# Side-chain swaps in a minibinder against a YraN family protein

The target is a YraN family protein from unclassified Sorangiineae.

Target sequence: MPRTRKTAAADRIERQARKVLASRKAEDAVVEYLQAQGFDIAARNLRLGHLEIDIVGLRDGLAVLVEVRTRGATAYEKPLASVAGKKRMRLLHAADRLWRGHLSKRPDVARMRIDVAGVTFSPDGSPHVEYIPGAITA

Starting binder: MTRSKKDIAIQLKNIFREMISLRKQMRKYLKEVPGDDEALRRKIRKEFMDYFDKLFKRFQKLVEEWFE

Predicted structure:
């Protein structure tokens, strides 16, 4: 039998709960990708006041600040490197604060880069990472 | 692969914070499930608990590294 009002509320709740878990699993996949590329993971979900950086990785004097996005499979989604407007400015602000307050003071860090990673999931739950180094520049 | 105890402590603190956040989010969504939809409640709980087990295994591995 149809469950009209209950079904609509249930679908919304399930969608929201799964979105939370999907974003966490996407971050896990990007961490594994970075570790395979030789990065050490210095932080995850780093908070700088009200700003947040998804992943901070370190390798050979380079600090990468990675924005993680979960993507659909369609070819007509905006390019992964296309981070614009308010989101771009927030990421640049967070990066500047992290550099000035912390990273520039570390003897093992010489430079910083802001990267974007997109994650898609196969039906069996397997992640696929698309990674764009230097996707965001000032 | 060996990392410093300082790095291990930082990651343990971060995982612990994440586990607390995940439990809070699970409880929030379980409260929002319509009262008689036990199938959805069980589904949401299982999915969150499966991820929580993953986090706990990472925590355990770092604790083992600490004592190596």
């Amino acid at each position: 039998m149809p469950r009209t009002r209950k079904t609509a509320a249930a679908d919304r709740i399930e969608r929201q709960a799964r979105k939370v878990l999907a974003s966490r699993k996407a971050e896990d996949a990007v961490v594994e990708y970075l570790q395979a590329q030789g990065f050490d993971i210095a932080a995850r979900n780093l908070r700088l006041g009200h700003l947040e950086i998804d992943i901070v990785g370190l390798r050979d004097g380079l600090a990468v600040l990675v924005e993680v996005r979960t993507r659909g499979a369609t070819a007509y989604e905006k390019p992964l490197a296309s981070v614009a407007g308010k989101k771009r400015m927030r990421l640049l602000h967070a990066a500047d604060r992290l550099w000035r307050g912390h990273l520039s003071k570390r003897p093992d860090v010489a430079r910083m880069r802001i990267d974007v990673a997109g994650v898609t999931f196969s039906p069996d739950g397997s992640p696929h990472v698309e990674y764009i180094p230097g996707a965001i520049t000032a | 692969m060996t990392r410093s105890k300082k790095d291990i402590a930082i990651q343990l603190k971060n995982i612990f914070r994440e586990m607390i956040s995940l439990r809070k989010q699970m409880r929030k969504y379980l409260k929002e499930v319509p009262g008689d939809d036990e199938a959805l409640r069980r589904k949401i709980r299982k999915e969150f608990m499966d991820y929580f087990d993953k986090l706990f295994k990472r925590f355990q591995k770092l604790v083992e590294e600490w004592f190596e």

All structures and outcomes here are computed predictions, not measurements of binding.

## Across the binder's two helices

Trial 1 makes Ser21Arg in helix 1 and Phe48Tyr in helix 2 of the starting binder, our first reference. The pair is expected to hurt. Ser21 only grazes the target's Arg24, whereas arginine brings positive charge near both Arg24 and Arg47. Tyr48 keeps the ring's packing on target Ala17 and Leu21 and hydrogen-bonds to the Ala17 backbone, but a hydroxyl may be costly to bury in this nonpolar patch.

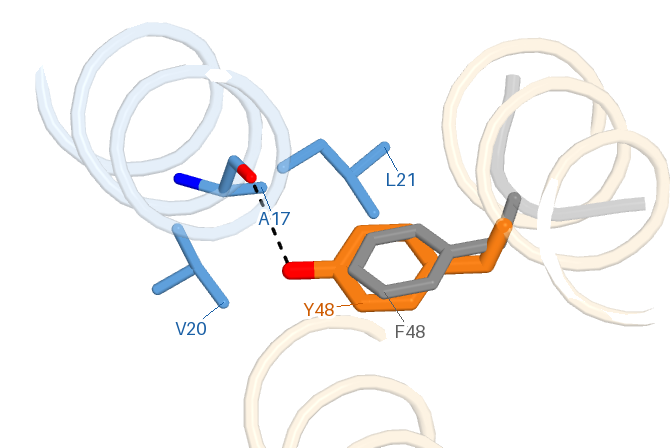
Phe48Tyr beside target Ala17, Val20 and Leu21, with the old side chain gray, the new one orange and target residues blue. Each close-up shows one of several predicted models, with close polar atoms joined by dashes; only those that persist from model to model count as bonds in the text.

Trial 2 combines Glu32Gln in helix 1 with Tyr51Phe in helix 2, for a predicted loss. Gln32 rests on target Ile13 just as glutamate does. Phe51 stays against target Arg24, Lys25 and Asp28, but leaves Leu21 and lacks the hydroxyl that hydrogen-bonds to Asp28, a plausible source of the loss.

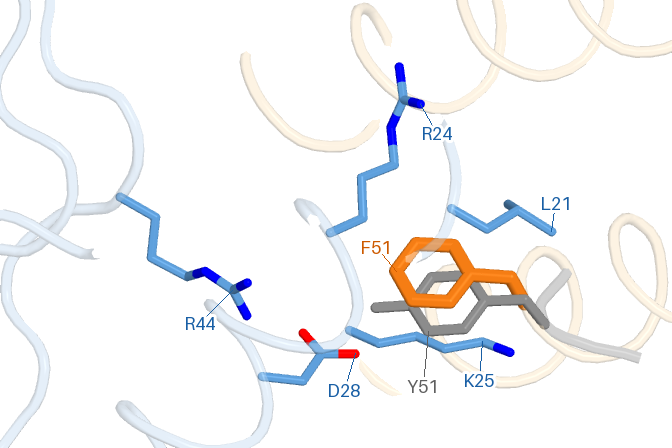
Tyr51Phe near target Leu21, Arg24, Lys25 and Asp28.

In trial 3, Phe48Gln with Tyr51Arg is computed to be strongly unfavorable. The variant cannot be placed reliably on the target, so its contacts are unknown. Both rings that cover target Leu21 are gone, which probably removes much of the packing.

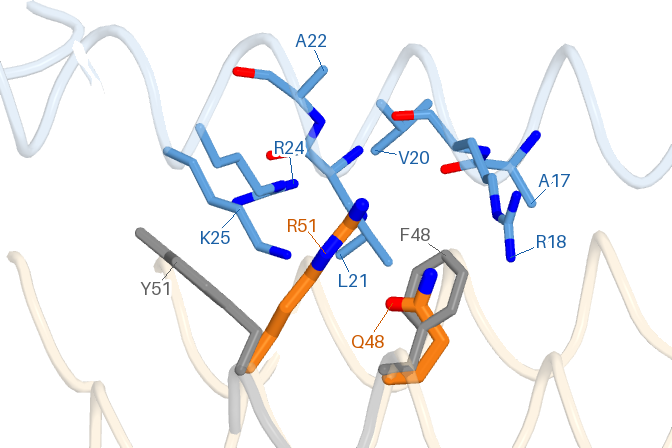
Phe48Gln and Tyr51Arg laid onto the reference pose, near target Ala17, Leu21, Arg24 and Lys25.

## Along helix 1

Trial 4 swaps Glu18Lys and Glu32Arg, and the variant is predicted to bind more weakly. Lys18 gives up a salt bridge with target Arg24 and approaches Arg44, while Arg32 approaches target Arg12. Both find hydrogen bonds, including to target Asn45 and Gln16 respectively, but repulsion between positive charges may outweigh them.

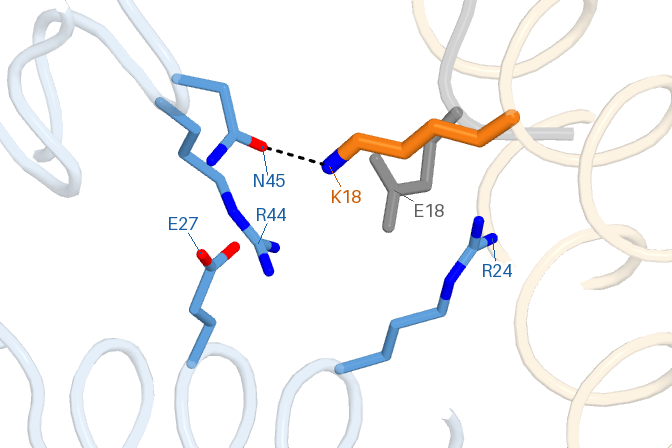
Glu18Lys near target Arg24, Arg44 and Asn45.

Tyr29His and Glu32Ser, in trial 5, are expected to hurt. The binder's Tyr29 lies across target Ile13, Gln16, Ala17 and Val20, but the smaller histidine reaches only Gln16 and Ala17. Ser32 scarcely reaches Ile13 either, so the pair seems to uncover nonpolar surface.

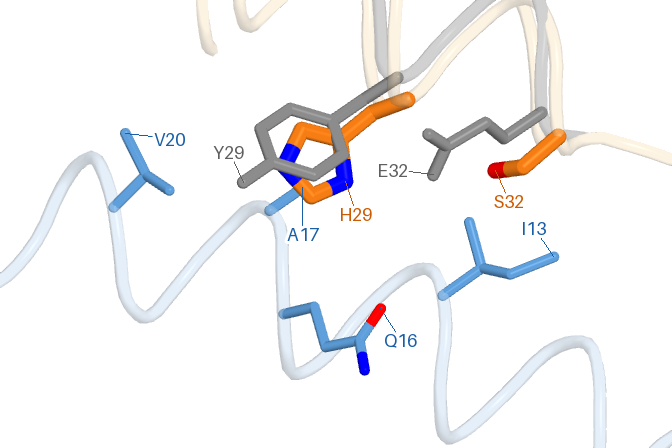
Tyr29His and Glu32Ser against target Ile13, Gln16, Ala17 and Val20.

## Along helix 2

Trial 6 pairs Lys43Ala with Tyr51Arg, a large predicted loss. No dependable pose emerges. Alanine cannot form Lys43's salt bridge with target Glu14, and arginine would replace a well-packed ring with positive charge beside target Arg24 and Lys25.

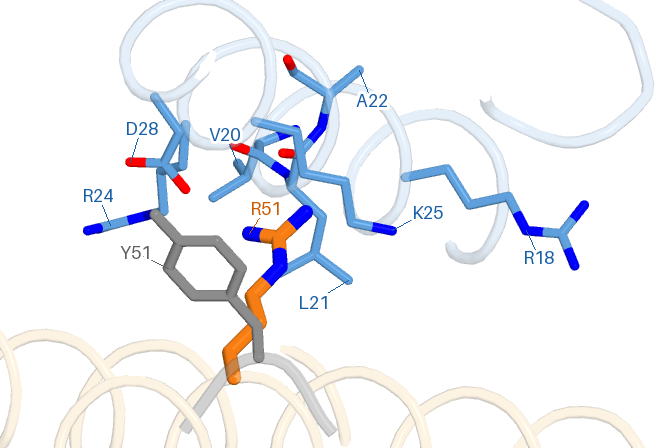
Tyr51Arg laid onto the reference pose, near target Leu21, Arg24, Lys25 and Asp28.

Trial 7 makes Glu47Tyr and Tyr51Glu, which together are computed to be about neutral. Tyr47 trades a salt bridge with target Arg18 for packing on Arg18 and Glu14 and a hydrogen bond to Glu14. Glu51 packs on target Leu21 and forms a salt bridge with Arg24, though it sits near the like-charged Asp28. These exchanges may cancel, so Tyr51 can be replaced in at least this setting. The reference stays unchanged.

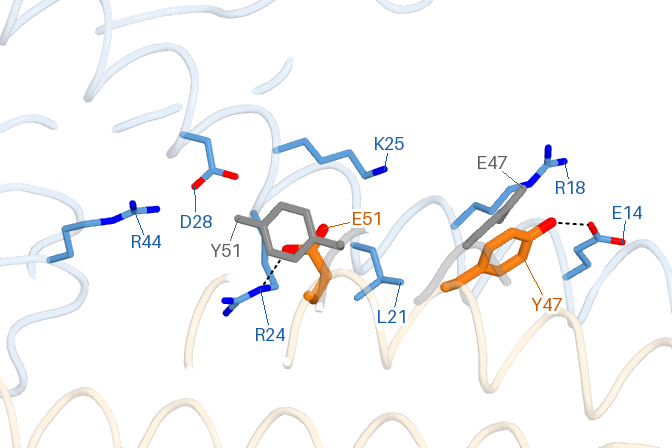
Glu47Tyr and Tyr51Glu near target Glu14, Arg18, Leu21, Arg24 and Asp28.

## The loop and its flanking helices

In trial 8, Ser21Arg with Asp37Glu gives a predicted gain. In the binder's loop, Asp37 hardly meets target Ala10; the longer glutamate packs on it and reaches a salt bridge with target Arg3. Arg21 still lies near the like-charged target Arg24, so the loop offers the clearer explanation, although neither swap is tested alone. Both are carried into the new reference.

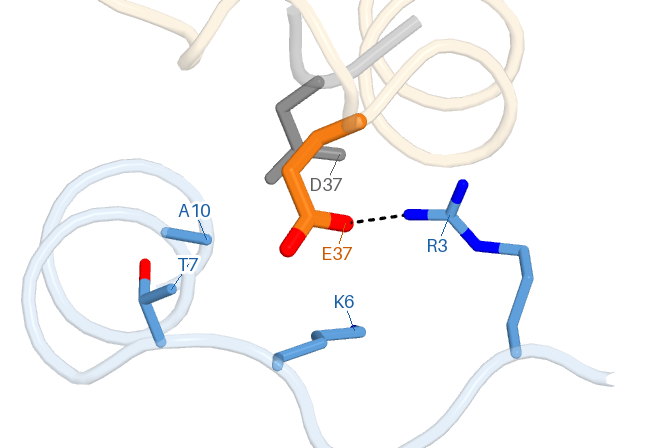
Asp37Glu near target Arg3, Lys6, Thr7 and Ala10.

Trial 9 introduces Glu18Gln and Tyr51Phe, and the variant is predicted to bind much more weakly. Gln18 packs on target Asn45 and avoids a like charge at Glu52, but forfeits the salt bridge with Arg24. Phe51 touches target Leu21 but loses both packing and hydrogen bonding at Asp28. Two polar anchors thus disappear together.

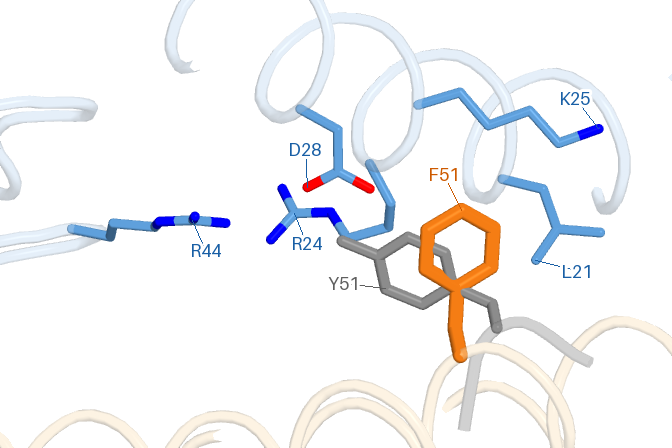
Tyr51Phe beside target Leu21, Arg24, Lys25 and Asp28.

Glu37Asp and Lys43Arg make up trial 10 and are computed to be unfavorable. Arg43 preserves the salt bridge with target Glu14. The shorter Asp37 loses its bridge to target Arg3, and both it and the binder's Pro34 slip off Ala10, so a looser loop may contribute.

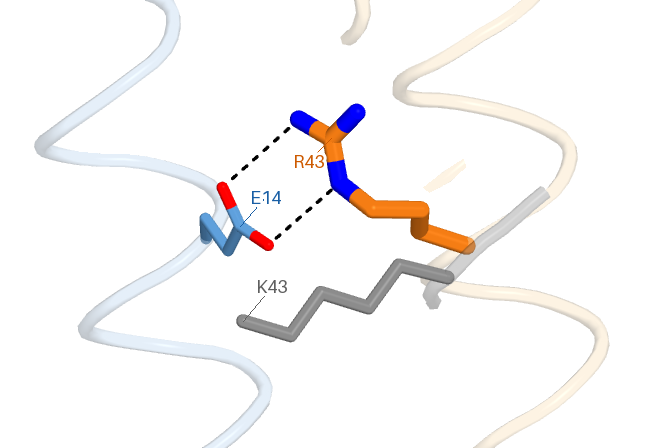
Lys43Arg beside target Glu14.

Trial 11, Tyr51Gln with Arg58Gln in helix 2, is expected to hurt badly. Its position on the target is uncertain. In the reference, Tyr51 packs on target Arg24, Lys25 and Asp28, and Arg58 lies against target Arg44 despite their shared charge. Smaller glutamines may be unable to fill those roles.

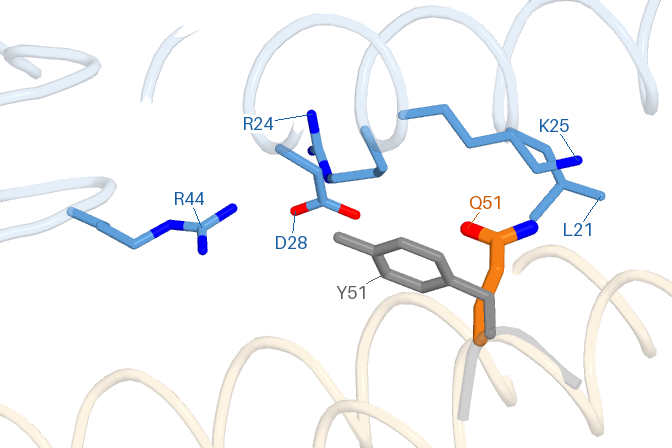
Tyr51Gln laid onto the reference pose, near target Arg24, Lys25, Asp28 and Arg44.

Trial 12 tries Tyr29Leu with Glu37Asp, with essentially no predicted change. Leu29 keeps target Gln16 and Ala17 but misses Ile13 and Val20, and Asp37 again loses target Arg3. New contacts may compensate: the binder's Leu40 packs on target Ile13, and its Glu32 forms a salt bridge with target Arg12. Neither swap is kept.

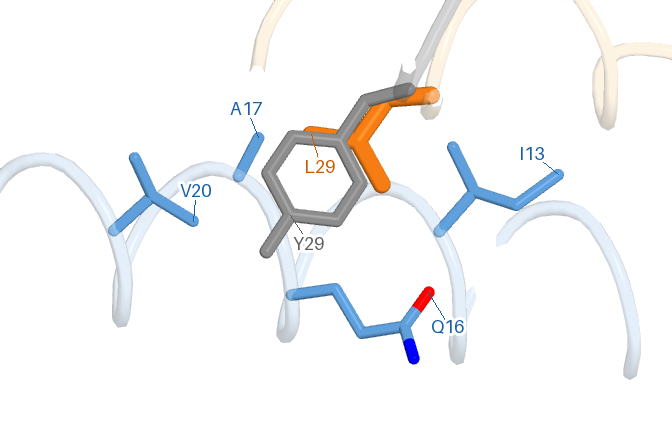
Tyr29Leu against target Ile13, Gln16, Ala17 and Val20.

## The target's helix and neighboring strands

In trial 13, Tyr29Asn and Arg58Glu produce a large predicted loss. Small, polar Asn29 retains only target Ala17 from the patch that tyrosine covers. Glu58 gains a salt bridge with target Arg44 but comes close to Asp28, so reversing the charge exchanges one possible repulsion for another.

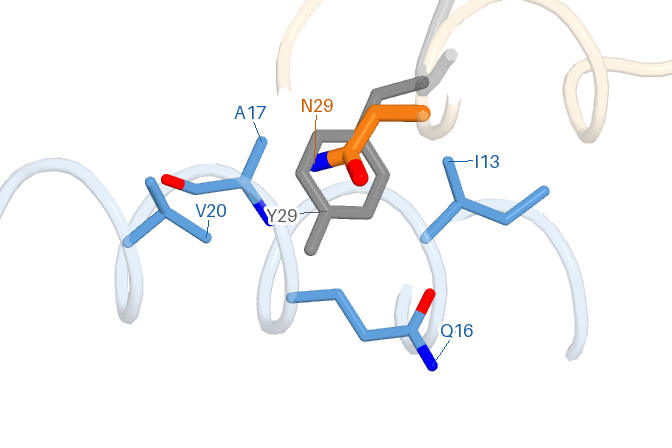
Tyr29Asn against target Ile13, Gln16, Ala17 and Val20.

Trial 14 combines Arg17Glu in helix 1 with Arg58Trp and is computed to be strongly unfavorable. Arg17 packs on target Arg47, whereas glutamate, despite its complementary charge, makes no lasting contact. Trp58 packs on target Ile41 and Arg44. These contacts do not readily explain so large a loss.

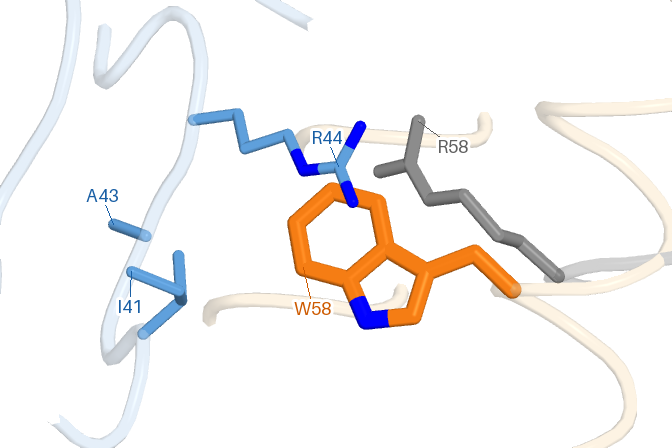
Arg58Trp near target Ile41, Ala43 and Arg44.

Glu18Gln with Tyr29Phe, trial 15, is expected to help. Neutral Gln18 replaces the salt bridge to target Arg24 with hydrogen bonds to both Arg24 and Glu52, avoiding glutamate's like charge with the latter, and packs on Asn45. Phe29 covers the same target residues as tyrosine, and a ring without a hydroxyl may suit that mostly nonpolar patch. Glu18Gln also appears in trial 9, without these hydrogen bonds, so its value may depend on context. Both swaps join the reference.

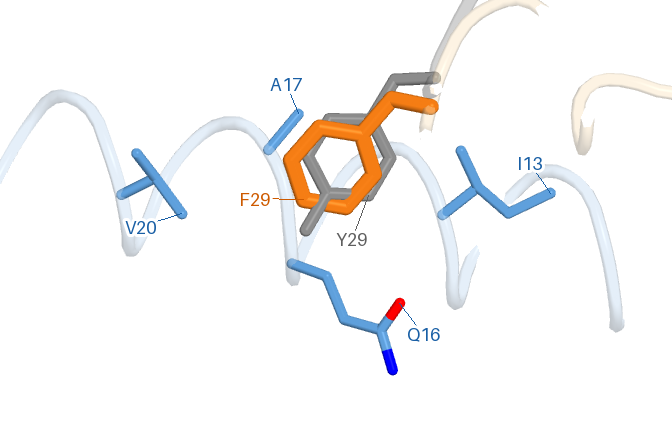
Tyr29Phe against target Ile13, Gln16, Ala17 and Val20.

## Helix 2 and the adjoining loop

Trial 16 makes Leu40Ala and Phe48Tyr, both in helix 2, and the variant is predicted to bind more weakly. Alanine is too short to maintain leucine's packing on target Ala10 and Glu14. Tyr48 hydrogen-bonds to the target's Ala17 backbone but loses Phe48's contact with Val20. Farther away, the binder's Asp7 loses a salt bridge with target Arg106.

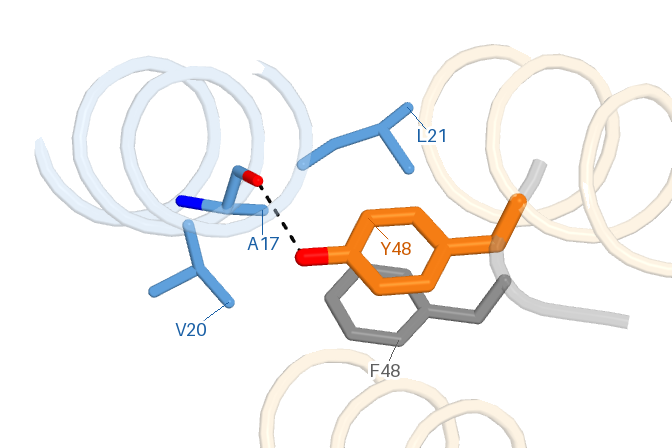
Phe48Tyr beside target Ala17, Val20 and Leu21.

Trial 17 pairs Tyr51Phe with Gln60Asp, for a large predicted loss. The model finds no trustworthy binding arrangement. The binder's Gln60 has no stable target contact, so suspicion falls on removing the Tyr51 hydroxyl and its bond to target Asp28. An indirect effect of Asp60 on helix 2 remains possible.

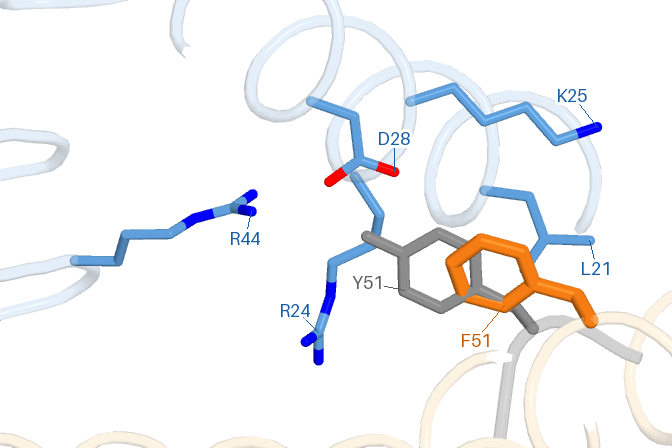
Tyr51Phe laid onto the reference pose, near target Arg24, Lys25 and Asp28.

In trial 18, Leu40Val with Phe48Tyr is computed to be unfavorable. Valine is nonpolar but, like alanine, falls short of packing on target Ala10 and Glu14. Tyr48 again gains the backbone hydrogen bond to target Ala17 while giving up Val20.

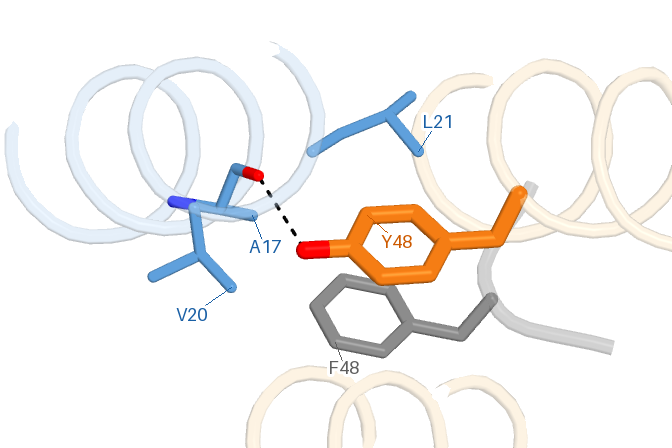
Phe48Tyr near target Ala17, Val20 and Leu21.

Trial 19 combines Val33Leu in the loop with Phe48Tyr and is expected to hurt. Val33 only brushes target Ile13, while leucine packs on Ile13 and Ala10, although the binder's Pro34 loses Ala10. Tyr48 makes the same trade as before. Its presence in losses with several different partners suggests that the hydroxyl is a poor fit.

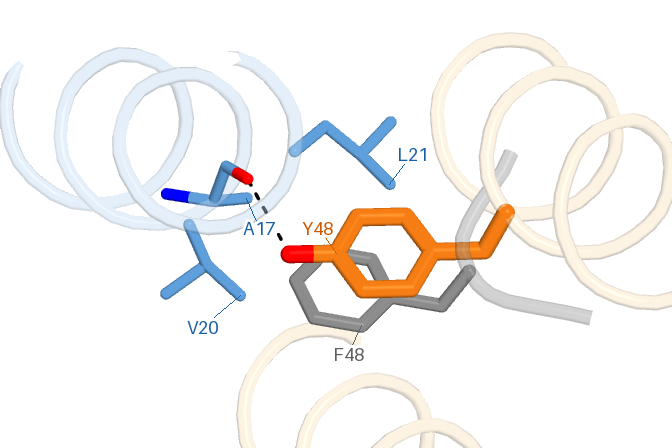
Phe48Tyr against target Ala17, Val20 and Leu21.

## The interface as a whole

The best design is the reference from trial 15, carrying Glu18Gln, Ser21Arg, Tyr29Phe and Asp37Glu. It is predicted to bind much more tightly than the starting binder, with a confidently modelled interface.

Final binder: MTRSKKDIAIQLKNIFRQMIRLRKQMRKFLKEVPGDEEALRRKIRKEFMDYFDKLFKRFQKLVEEWFE

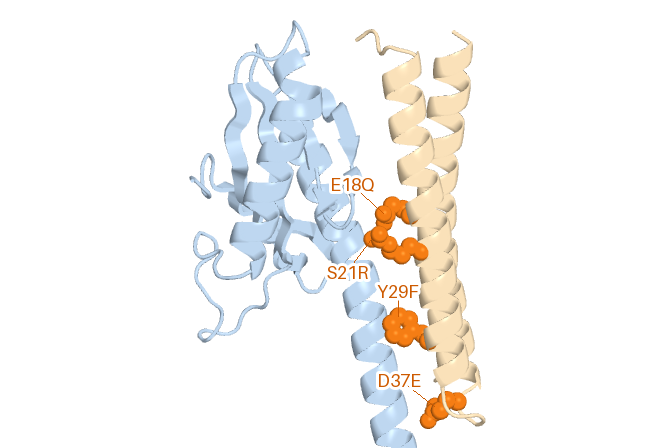
The whole final complex, with the target pale blue, the binder pale orange and side chains that differ from the start as orange spheres.

Because the swaps come in pairs, preferences at single positions are inferences. The predictions favor covering the target's helical strip of Ala10, Ile13, Ala17, Val20 and Leu21 with large nonpolar side chains: phenylalanine at binder positions 29 and 48, and leucine at 40. Leu29 is tolerated in one pairing, but polar replacements at 29 or 48 and shorter side chains at 40 accompany losses.

At binder position 51, the predictions favor tyrosine, which packs on target Arg24 and Lys25 and hydrogen-bonds to Asp28. Phenylalanine, glutamine and arginine all fare poorly there; only glutamate, together with Tyr47, breaks even.

Around this core, the favored design has a neutral hydrogen-bonding Gln18 between target Arg24 and Glu52, and Lys43 paired with target Glu14. Its long Glu37 rests on target Ala10, though the bridge to Arg3 is absent from the final model. Binder Arg17 and Arg21 form salt bridges with target Glu52, and Arg58 with target Asp28, so a nearby like charge alone is no reason to remove an arginine. The predictions disfavor adding positive charge at binder positions 18 and 32 together, and trading away nonpolar packing for an extra hydrogen bond.